The target is an HNH endonuclease.

Target sequence: MKLTKIQRAELKQKFGGHCAYCGELLGDKWHADHLIAVVRDIETGKPSKPENDVIENLVPTCTACNHNKRSMSLEAWRDLLAHYRDVQVIRDCSQVRHLVRFGLVKFIQEPIVFYFEKMGIPEAILEAERHG

Starting binder sequence: MLEGLFRDARERARKIAKEPDKKKRDKYQFYAYMLFDAFAFFYLEQGLISEREYKSAMREAERIFYGN

Folding the sequences together gives this model.
Amino acid sequence: MKLTKIQRAELKQKFGGHCAYCGELLGDKWHADHLIAVVRDIETGKPSKPENDVIENLVPTCTACNHNKRSMSLEAWRDLLAHYRDVQVIRDCSQVRHLVRFGLVKFIQEPIVFYFEKMGIPEAILEAERHG
Amino acid sequence: MLEGLFRDARERARKIAKEPDKKKRDKYQFYAYMLFDAFAFFYLEQGLISEREYKSAMREAERIFYGN
């Protein structure tokens, strides 16, 4: 989807100028991201789920979140982040194990909740993500 | 310097190779690659490595986990 300058400025402010996922304040470099993935046909480059290519499905994201989420669904990404915290980072990252051992890092054992979910995103979008 | 990240990645890849279920190996390889990318990209954003170094690191990570 192509956004006008006005639409892009409004998108950036959708969550008060914050990244929809991590909540970090957005700078000049940020990305429009689809909450429900718009799958692109490899041969044509056109979306295979065009019903999701709408402005209501767009959120502003920081570069780090946009890069790390890629084309994953929100639930797949939530599962990945939980797996990082609960298993993978401690098992596979010796430096992190030492930081935890010395009390310099602590993992928060709360559910993974994205910033937009704290801001009361419309339930219809959440229901579509569960069925997509 | 990313040497610790490579060391941990190689150790994880050796453990993944022992998993007999291909679907689990593919999933574990993907998760391990994504974790490596998360750290490497953070270093790039912090200016601790260059874009050239980041791309080189990701090529090595592909070799470690996927044998490219």

Everything said here about structures and binding comes from computational prediction, not from measurement.

The first step made two substitutions in the binder, Phe41→Arg and Tyr54→Leu. Phe41, on helix 2, lay against the target's Thr63, Ala64 and His67, and Tyr54, on helix 3, hydrogen-bonded to the same histidine. The predicted interaction lost strength against the starting design, and the variant could not be placed reliably on the target. Arginine put a charge where a nonpolar ring had been and leucine had no hydroxyl to offer, so either could have been responsible.

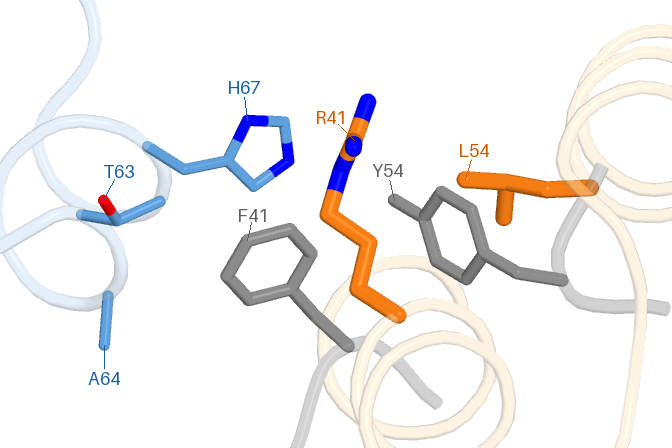
Phe41→Arg and Tyr54→Leu beside the target's Thr63, Ala64 and His67, with old side chains in gray, new ones in orange and target residues in blue. Each close-up shows one of several predicted models, with close polar atoms joined by dashes; only those that persist from model to model count as bonds in the text.

Next came Asp8→Trp and Glu45→Leu. Asp8, on helix 1, touched the target's Asp92 and Cys93 and hydrogen-bonded to Ser94, including its backbone, while Glu45 only grazed Thr63 and Ala64. Carrying these, the binder was expected to attach less firmly. No dependable complex emerged. I would suspect the tryptophan, which was bulky and could not accept hydrogen bonds as the carboxylate had.

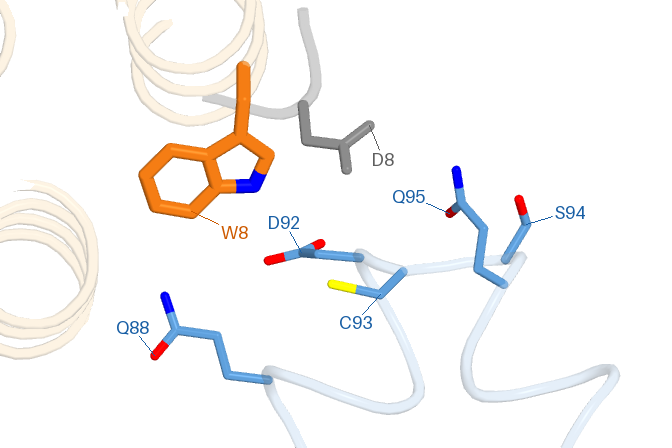
Asp8→Trp near the target's Asp92, Cys93 and Ser94.

The third step paired Arg12→Tyr with Ala32→Ser. Arg12, on helix 1, formed a salt bridge with the target's Asp92 but also lay against the like-charged Arg91; Ala32 just brushed Gln88. This variant was predicted to bind about as strongly as the starting design, which was kept. Tyr12 rested on Asp92, and Ser32 hydrogen-bonded to Gln88. Losing the salt bridge may have been offset by that bond or by relief of the repulsion.

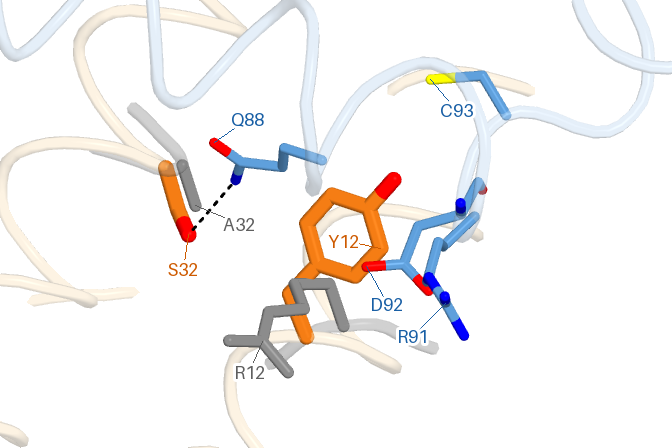
Arg12→Tyr and Ala32→Ser with the target's Gln88, Arg91 and Asp92.

Ala32→Met was then tried with Phe39→Ser, replacing the alanine at the edge of the target's Gln88 and a helix 2 ring that leaned on Cys93. Modelled binding was weaker, with no trustworthy placement. Serine probably left a gap over the cysteine, though methionine may also have been too long for its site.

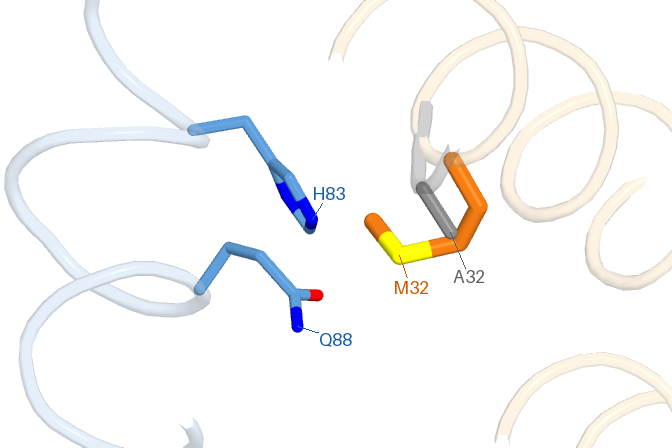
Ala32→Met near the target's His83 and Gln88.

The fifth step combined Arg12→Phe, at the arginine beside the target's Arg91 and Asp92, with Tyr31→Gln. Tyr31, on helix 2, covered the target's Leu80 and His83 and made a backbone hydrogen bond to Gln88. Predicted engagement persisted essentially unchanged, and the starting design stayed. Phe12 lay on Arg91, while Gln31 kept the backbone bond and traded the Leu80 contact for a hydrogen bond to His83. Apparently neither the arginine nor the tyrosine was indispensable.

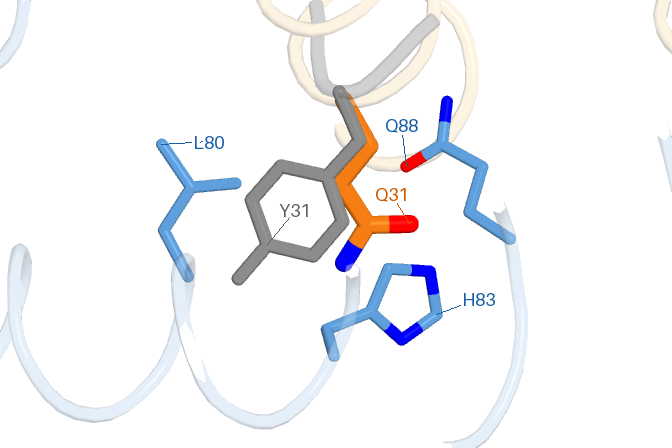
Tyr31→Gln with the target's Leu80, His83 and Gln88.

Arg12→Ile and Phe41→Glu followed, removing the salt bridge to the target's Asp92 and the ring over Thr63, Ala64 and His67. The computed interaction lost strength against the starting design, and the binding mode was uncertain. Since Arg12 had already been replaced without net cost, the likelier cause was a carboxylate on a patch that suited a nonpolar ring.

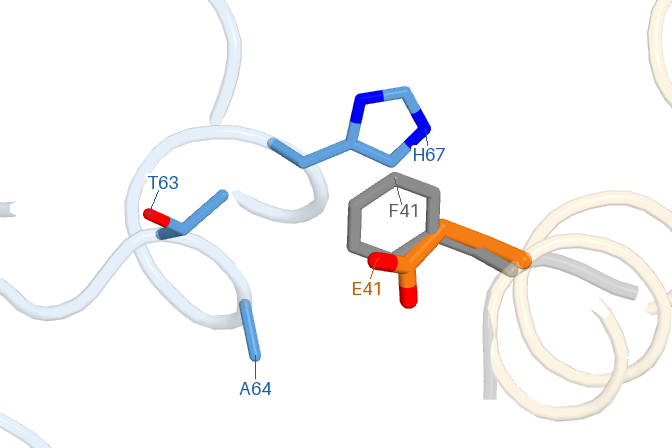
Phe41→Glu beside the target's Thr63, Ala64 and His67.

The seventh step joined Asp8→Trp to Phe41→Ala, changing the binder's hydrogen-bond partner for the target's Ser94 and its cover for Thr63, Ala64 and His67. The binder was predicted to hold less firmly, and no convincing complex was found. Alanine was presumably too small to span the patch, but the tryptophan could have done as much harm.

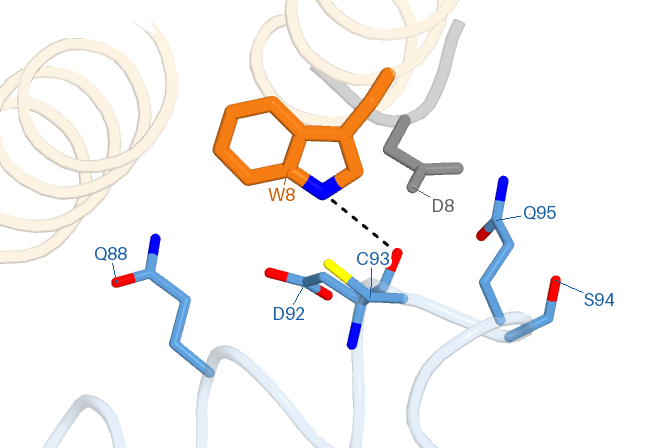
Asp8→Trp near the target's Asp92, Cys93 and Ser94.

Then came Glu11→Lys and Met34→Thr. Glu11, on helix 1, had no lasting contact with the target; Met34, on helix 2, lay against the target's Arg70 and made a backbone hydrogen bond to Tyr84. The variant was predicted to bind more strongly than the starting design and became the best design so far. Thr34 kept the backbone bond and added a side-chain hydrogen bond to Tyr84, a plausible source of the gain. Lys11 found no regular partner, although the charge reversal may have helped indirectly.

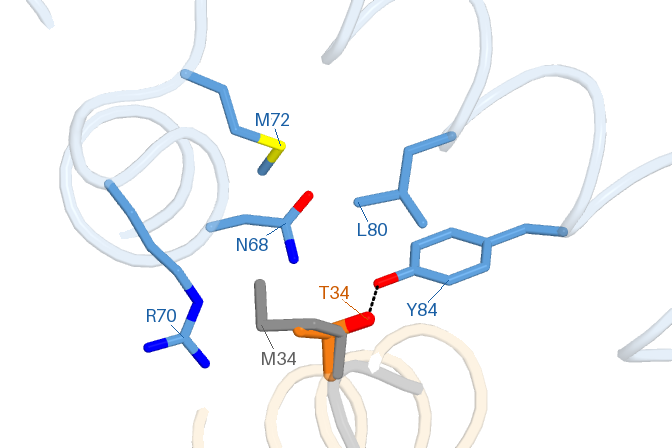
Met34→Thr with the target's Arg70, Leu80 and Tyr84.

On that background, the ninth step made Arg12→Lys, at the salt bridge to the target's Asp92, and Phe41→Met, over Thr63, Ala64 and His67. Predicted binding was weaker. Lys12 preserved both the salt bridge and the proximity to Arg91, and Met41 touched the same residues as the ring had. The contacts did not explain the loss; perhaps a flexible chain fitted less snugly than a flat ring.

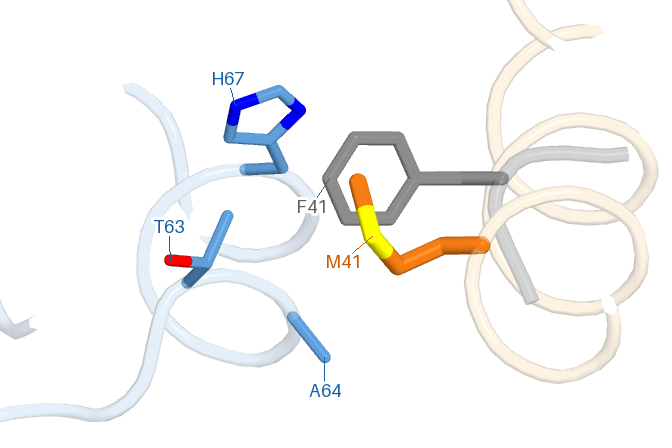
Phe41→Met against the target's Thr63, Ala64 and His67.

Arg12→Met was next paired with Tyr31→Ile, replacing the arginine by the target's Arg91 and Asp92 and the tyrosine over Leu80 and His83. Modelled engagement intensified greatly, and this became the best design so far. The binder shifted on the target: Ile31 nestled among Leu80, His83, Tyr84 and Ile90, and Met12 met Ile90 and Cys93. The binder's Asp8 gave up its bond to the Ser94 backbone and formed a salt bridge with Arg97, while its Leu5 reached Gln95 and its Lys11 reached Cys93; Thr34 lost its backbone bond to Tyr84. Burying a hydrophobic cluster around the target's Ile90 probably drove the gain, though the two substitutions could not be separated.

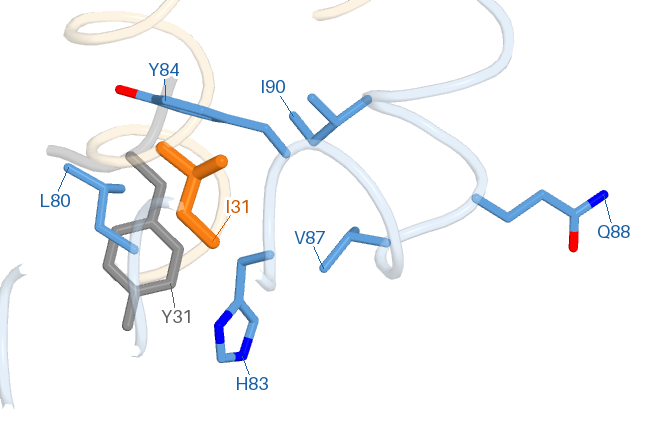
Tyr31→Ile among the target's Leu80, His83, Tyr84 and Ile90.

The eleventh step made Met12→Lys and Gln29→Lys in that design. Met12 lay on the target's Ile90 and Cys93, and Gln29, on helix 2, had no persistent partner. The predicted interaction gained strength over the best design so far, and both lysines were carried forward. Lys12 ran along Val89 and Ile90 and hydrogen-bonded to the Ile90 backbone, while Lys29 made no stable contact. The binder's Asp8 returned to Ser94, leaving Arg97, and the new Leu5 and Lys11 contacts disappeared. Lysine's greasy stem and polar tip seemed to suit position 12 in the shifted arrangement, unlike its earlier setting beside Arg91, though Lys29's charge may have contributed.

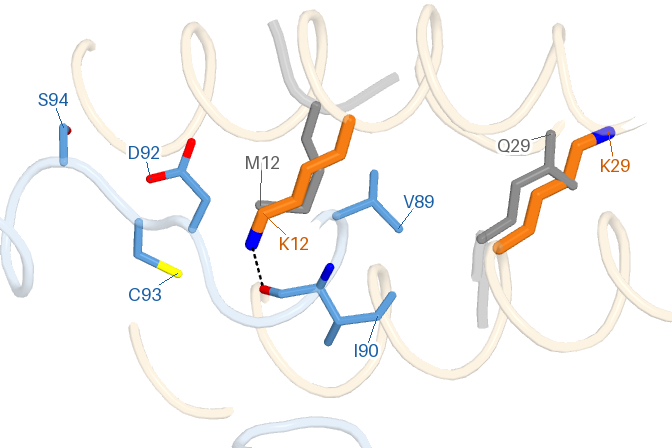
Met12→Lys and Gln29→Lys, with the target's Val89, Ile90, Cys93 and Ser94.

Thr34→Tyr and Phe41→Glu came next. Thr34 now touched the target's Arg70 and Leu80 and bonded to Tyr84 through both backbone and side chain; Phe41 still covered Thr63, Ala64 and His67. The binder was expected to attach far less firmly, and it had no reliable position on the target. Tyrosine may have crowded the threonine's niche, but Phe41→Glu had already appeared in a weakened design.

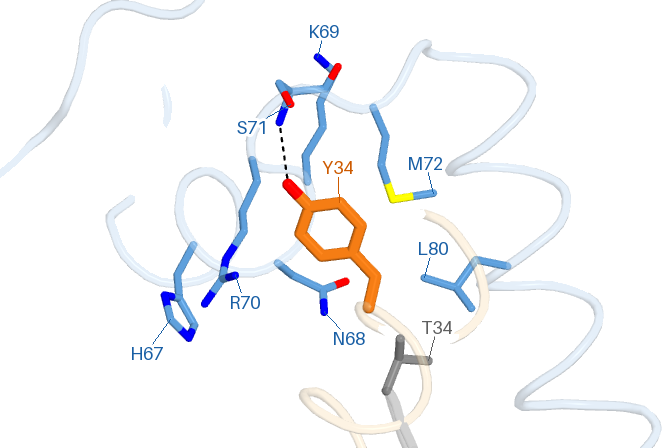
Thr34→Tyr near the target's His67, Arg70, Met72 and Leu80.

The thirteenth step combined Lys27→His with Phe39→Asn. Lys27, on helix 2, formed a salt bridge with the target's Asp79 and touched His83, and Phe39 lay on Cys93 and Val96. The variant was predicted to bind much less strongly than the best design so far, with no credible complex. A shorter, mostly neutral histidine would struggle to keep the salt bridge, and asparagine, like serine earlier, was probably too small and polar to replace the ring.

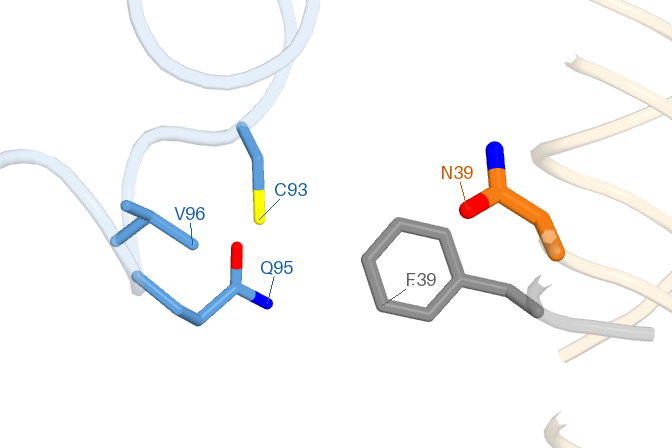
Phe39→Asn near the target's Cys93, Gln95 and Val96.

Thr34→Lys was then tried with Tyr43→Leu, replacing helix 2 residues that hydrogen-bonded to the target's Tyr84 and Gln95, respectively. Computed binding was much weaker. Lys34 reached the backbone of Asn68 but lacked the side-chain bond to Tyr84 and brought its charge close to Arg70, and the binder's Asp37 lost its salt bridge to that arginine. Leu43 made no lasting contact, and the binder's Tyr28 came off Ile90. Repulsion and lost polar contacts probably both counted.

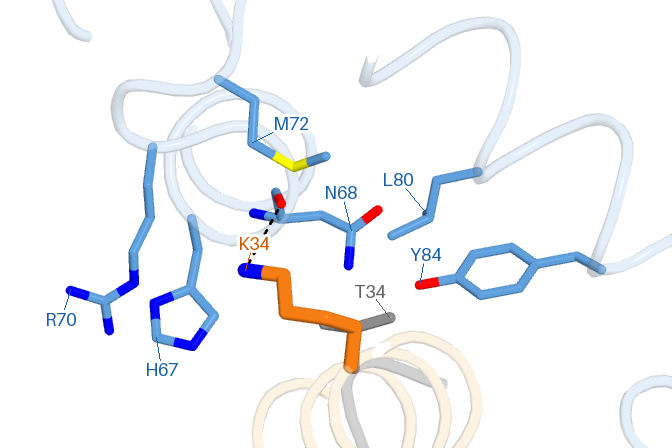
Thr34→Lys with the target's Asn68, Arg70, Leu80 and Tyr84.

The fifteenth step made Lys27→His, at the salt bridge to the target's Asp79, and Tyr33→Glu, at a residue that only skimmed Arg70. Predicted engagement waned sharply. Glu33 gained a salt bridge to Arg70, but His27 lost touch with the target. The binder's Lys12 also left the Ile90 backbone for Asp92, close to Arg91, and its Asp8 lost packing against Cys93 and Ser94. The new ion pair apparently could not make up for these losses, and a second poor result with histidine suggested that Lys27 mattered.

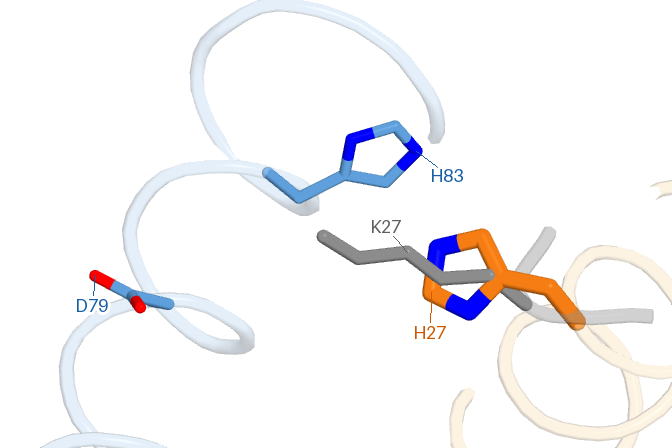
Lys27→His beside the target's Asp79 and His83.

Lys12→Phe and Leu35→Trp followed. Lys12 lay along the target's Val89 and Ile90, bonding to the latter's backbone; Leu35, on helix 2, touched Tyr84 and Ile90 and made a backbone bond to Tyr84. The modelled interaction lost a great deal of strength against the best design so far. Phe12 added Val87 but had no hydrogen bond to give, and Trp35 extended to Cys93, while the binder's Tyr28 lost His83 and Val87. Since phenylalanine had been tolerated at position 12 before the shift, I would guess that the larger rings overfilled the rearranged interface.

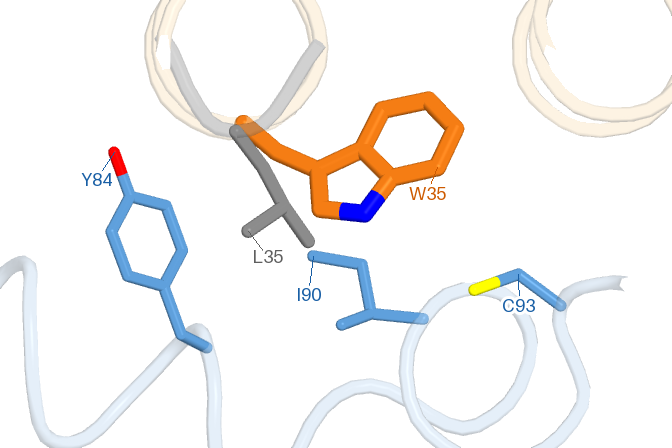
Leu35→Trp with the target's Tyr84, Ile90 and Cys93.

The seventeenth step made Asp8→Glu and Phe41→Leu. Asp8 touched the target's Cys93 and hydrogen-bonded to Ser94, and Phe41 lay over Thr63, Ala64 and His67. Carrying these, the binder was predicted to attach far less firmly, and its placement was uncertain. Both changes were conservative, so at least one site seemed to demand a particular shape as well as the right chemistry.

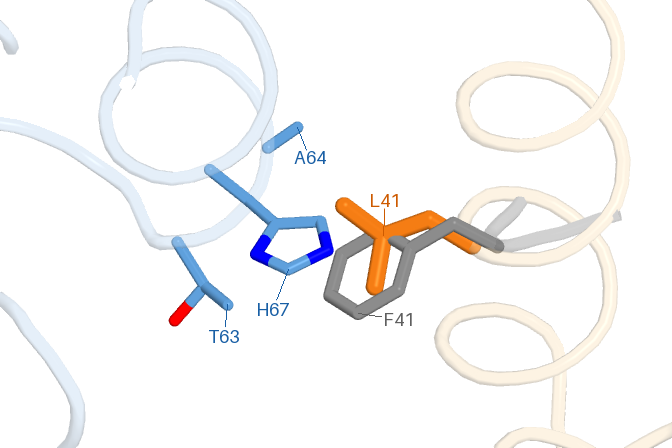
Phe41→Leu beside the target's Thr63, Ala64 and His67.

The best design overall was the one from the eleventh step, differing from the start by Glu11→Lys, Arg12→Lys, Gln29→Lys, Tyr31→Ile and Met34→Thr. It was predicted to bind far more strongly than the starting design, with a confidently modelled interface.

Final binder sequence: MLEGLFRDARKKARKIAKEPDKKKRDKYKFIAYTLFDAFAFFYLEQGLISEREYKSAMREAERIFYGN

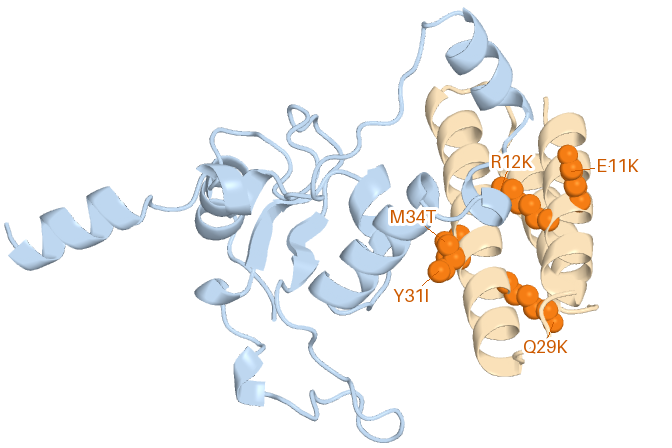
The whole final complex, with the target in pale blue, the binder in pale orange and the side chains that differ from the start as orange spheres.

Bearing in mind that substitutions always came in pairs, the predictions favored a close-fitting hydrophobic center on binder helix 2: Ile31 and Leu35, flanked by Tyr28 and Phe30, over the surface formed by the target's Leu80, His83, Tyr84 and Ile90. They favored phenylalanine on either side, at binder position 39 for the target's Cys93 and Val96 and at position 41 for Thr63, Ala64 and His67. Every variant that replaced either ring fared worse.

Among the polar contacts, the predictions favored the binder's small Thr34 for the target's Tyr84, Asp8 for Ser94, Lys27 for Asp79 and Lys12 for Val89 and the Ile90 backbone. The binder's Asp37 also paired with the target's Arg70, and its Tyr43 and Tyr54 bonded to Gln95 and His67. What they suggested avoiding was extra bulk at binder positions 8, 34 and 35, positive charge pressed against the target's Arg70, and small or charged replacements for the two phenylalanines at 39 and 41.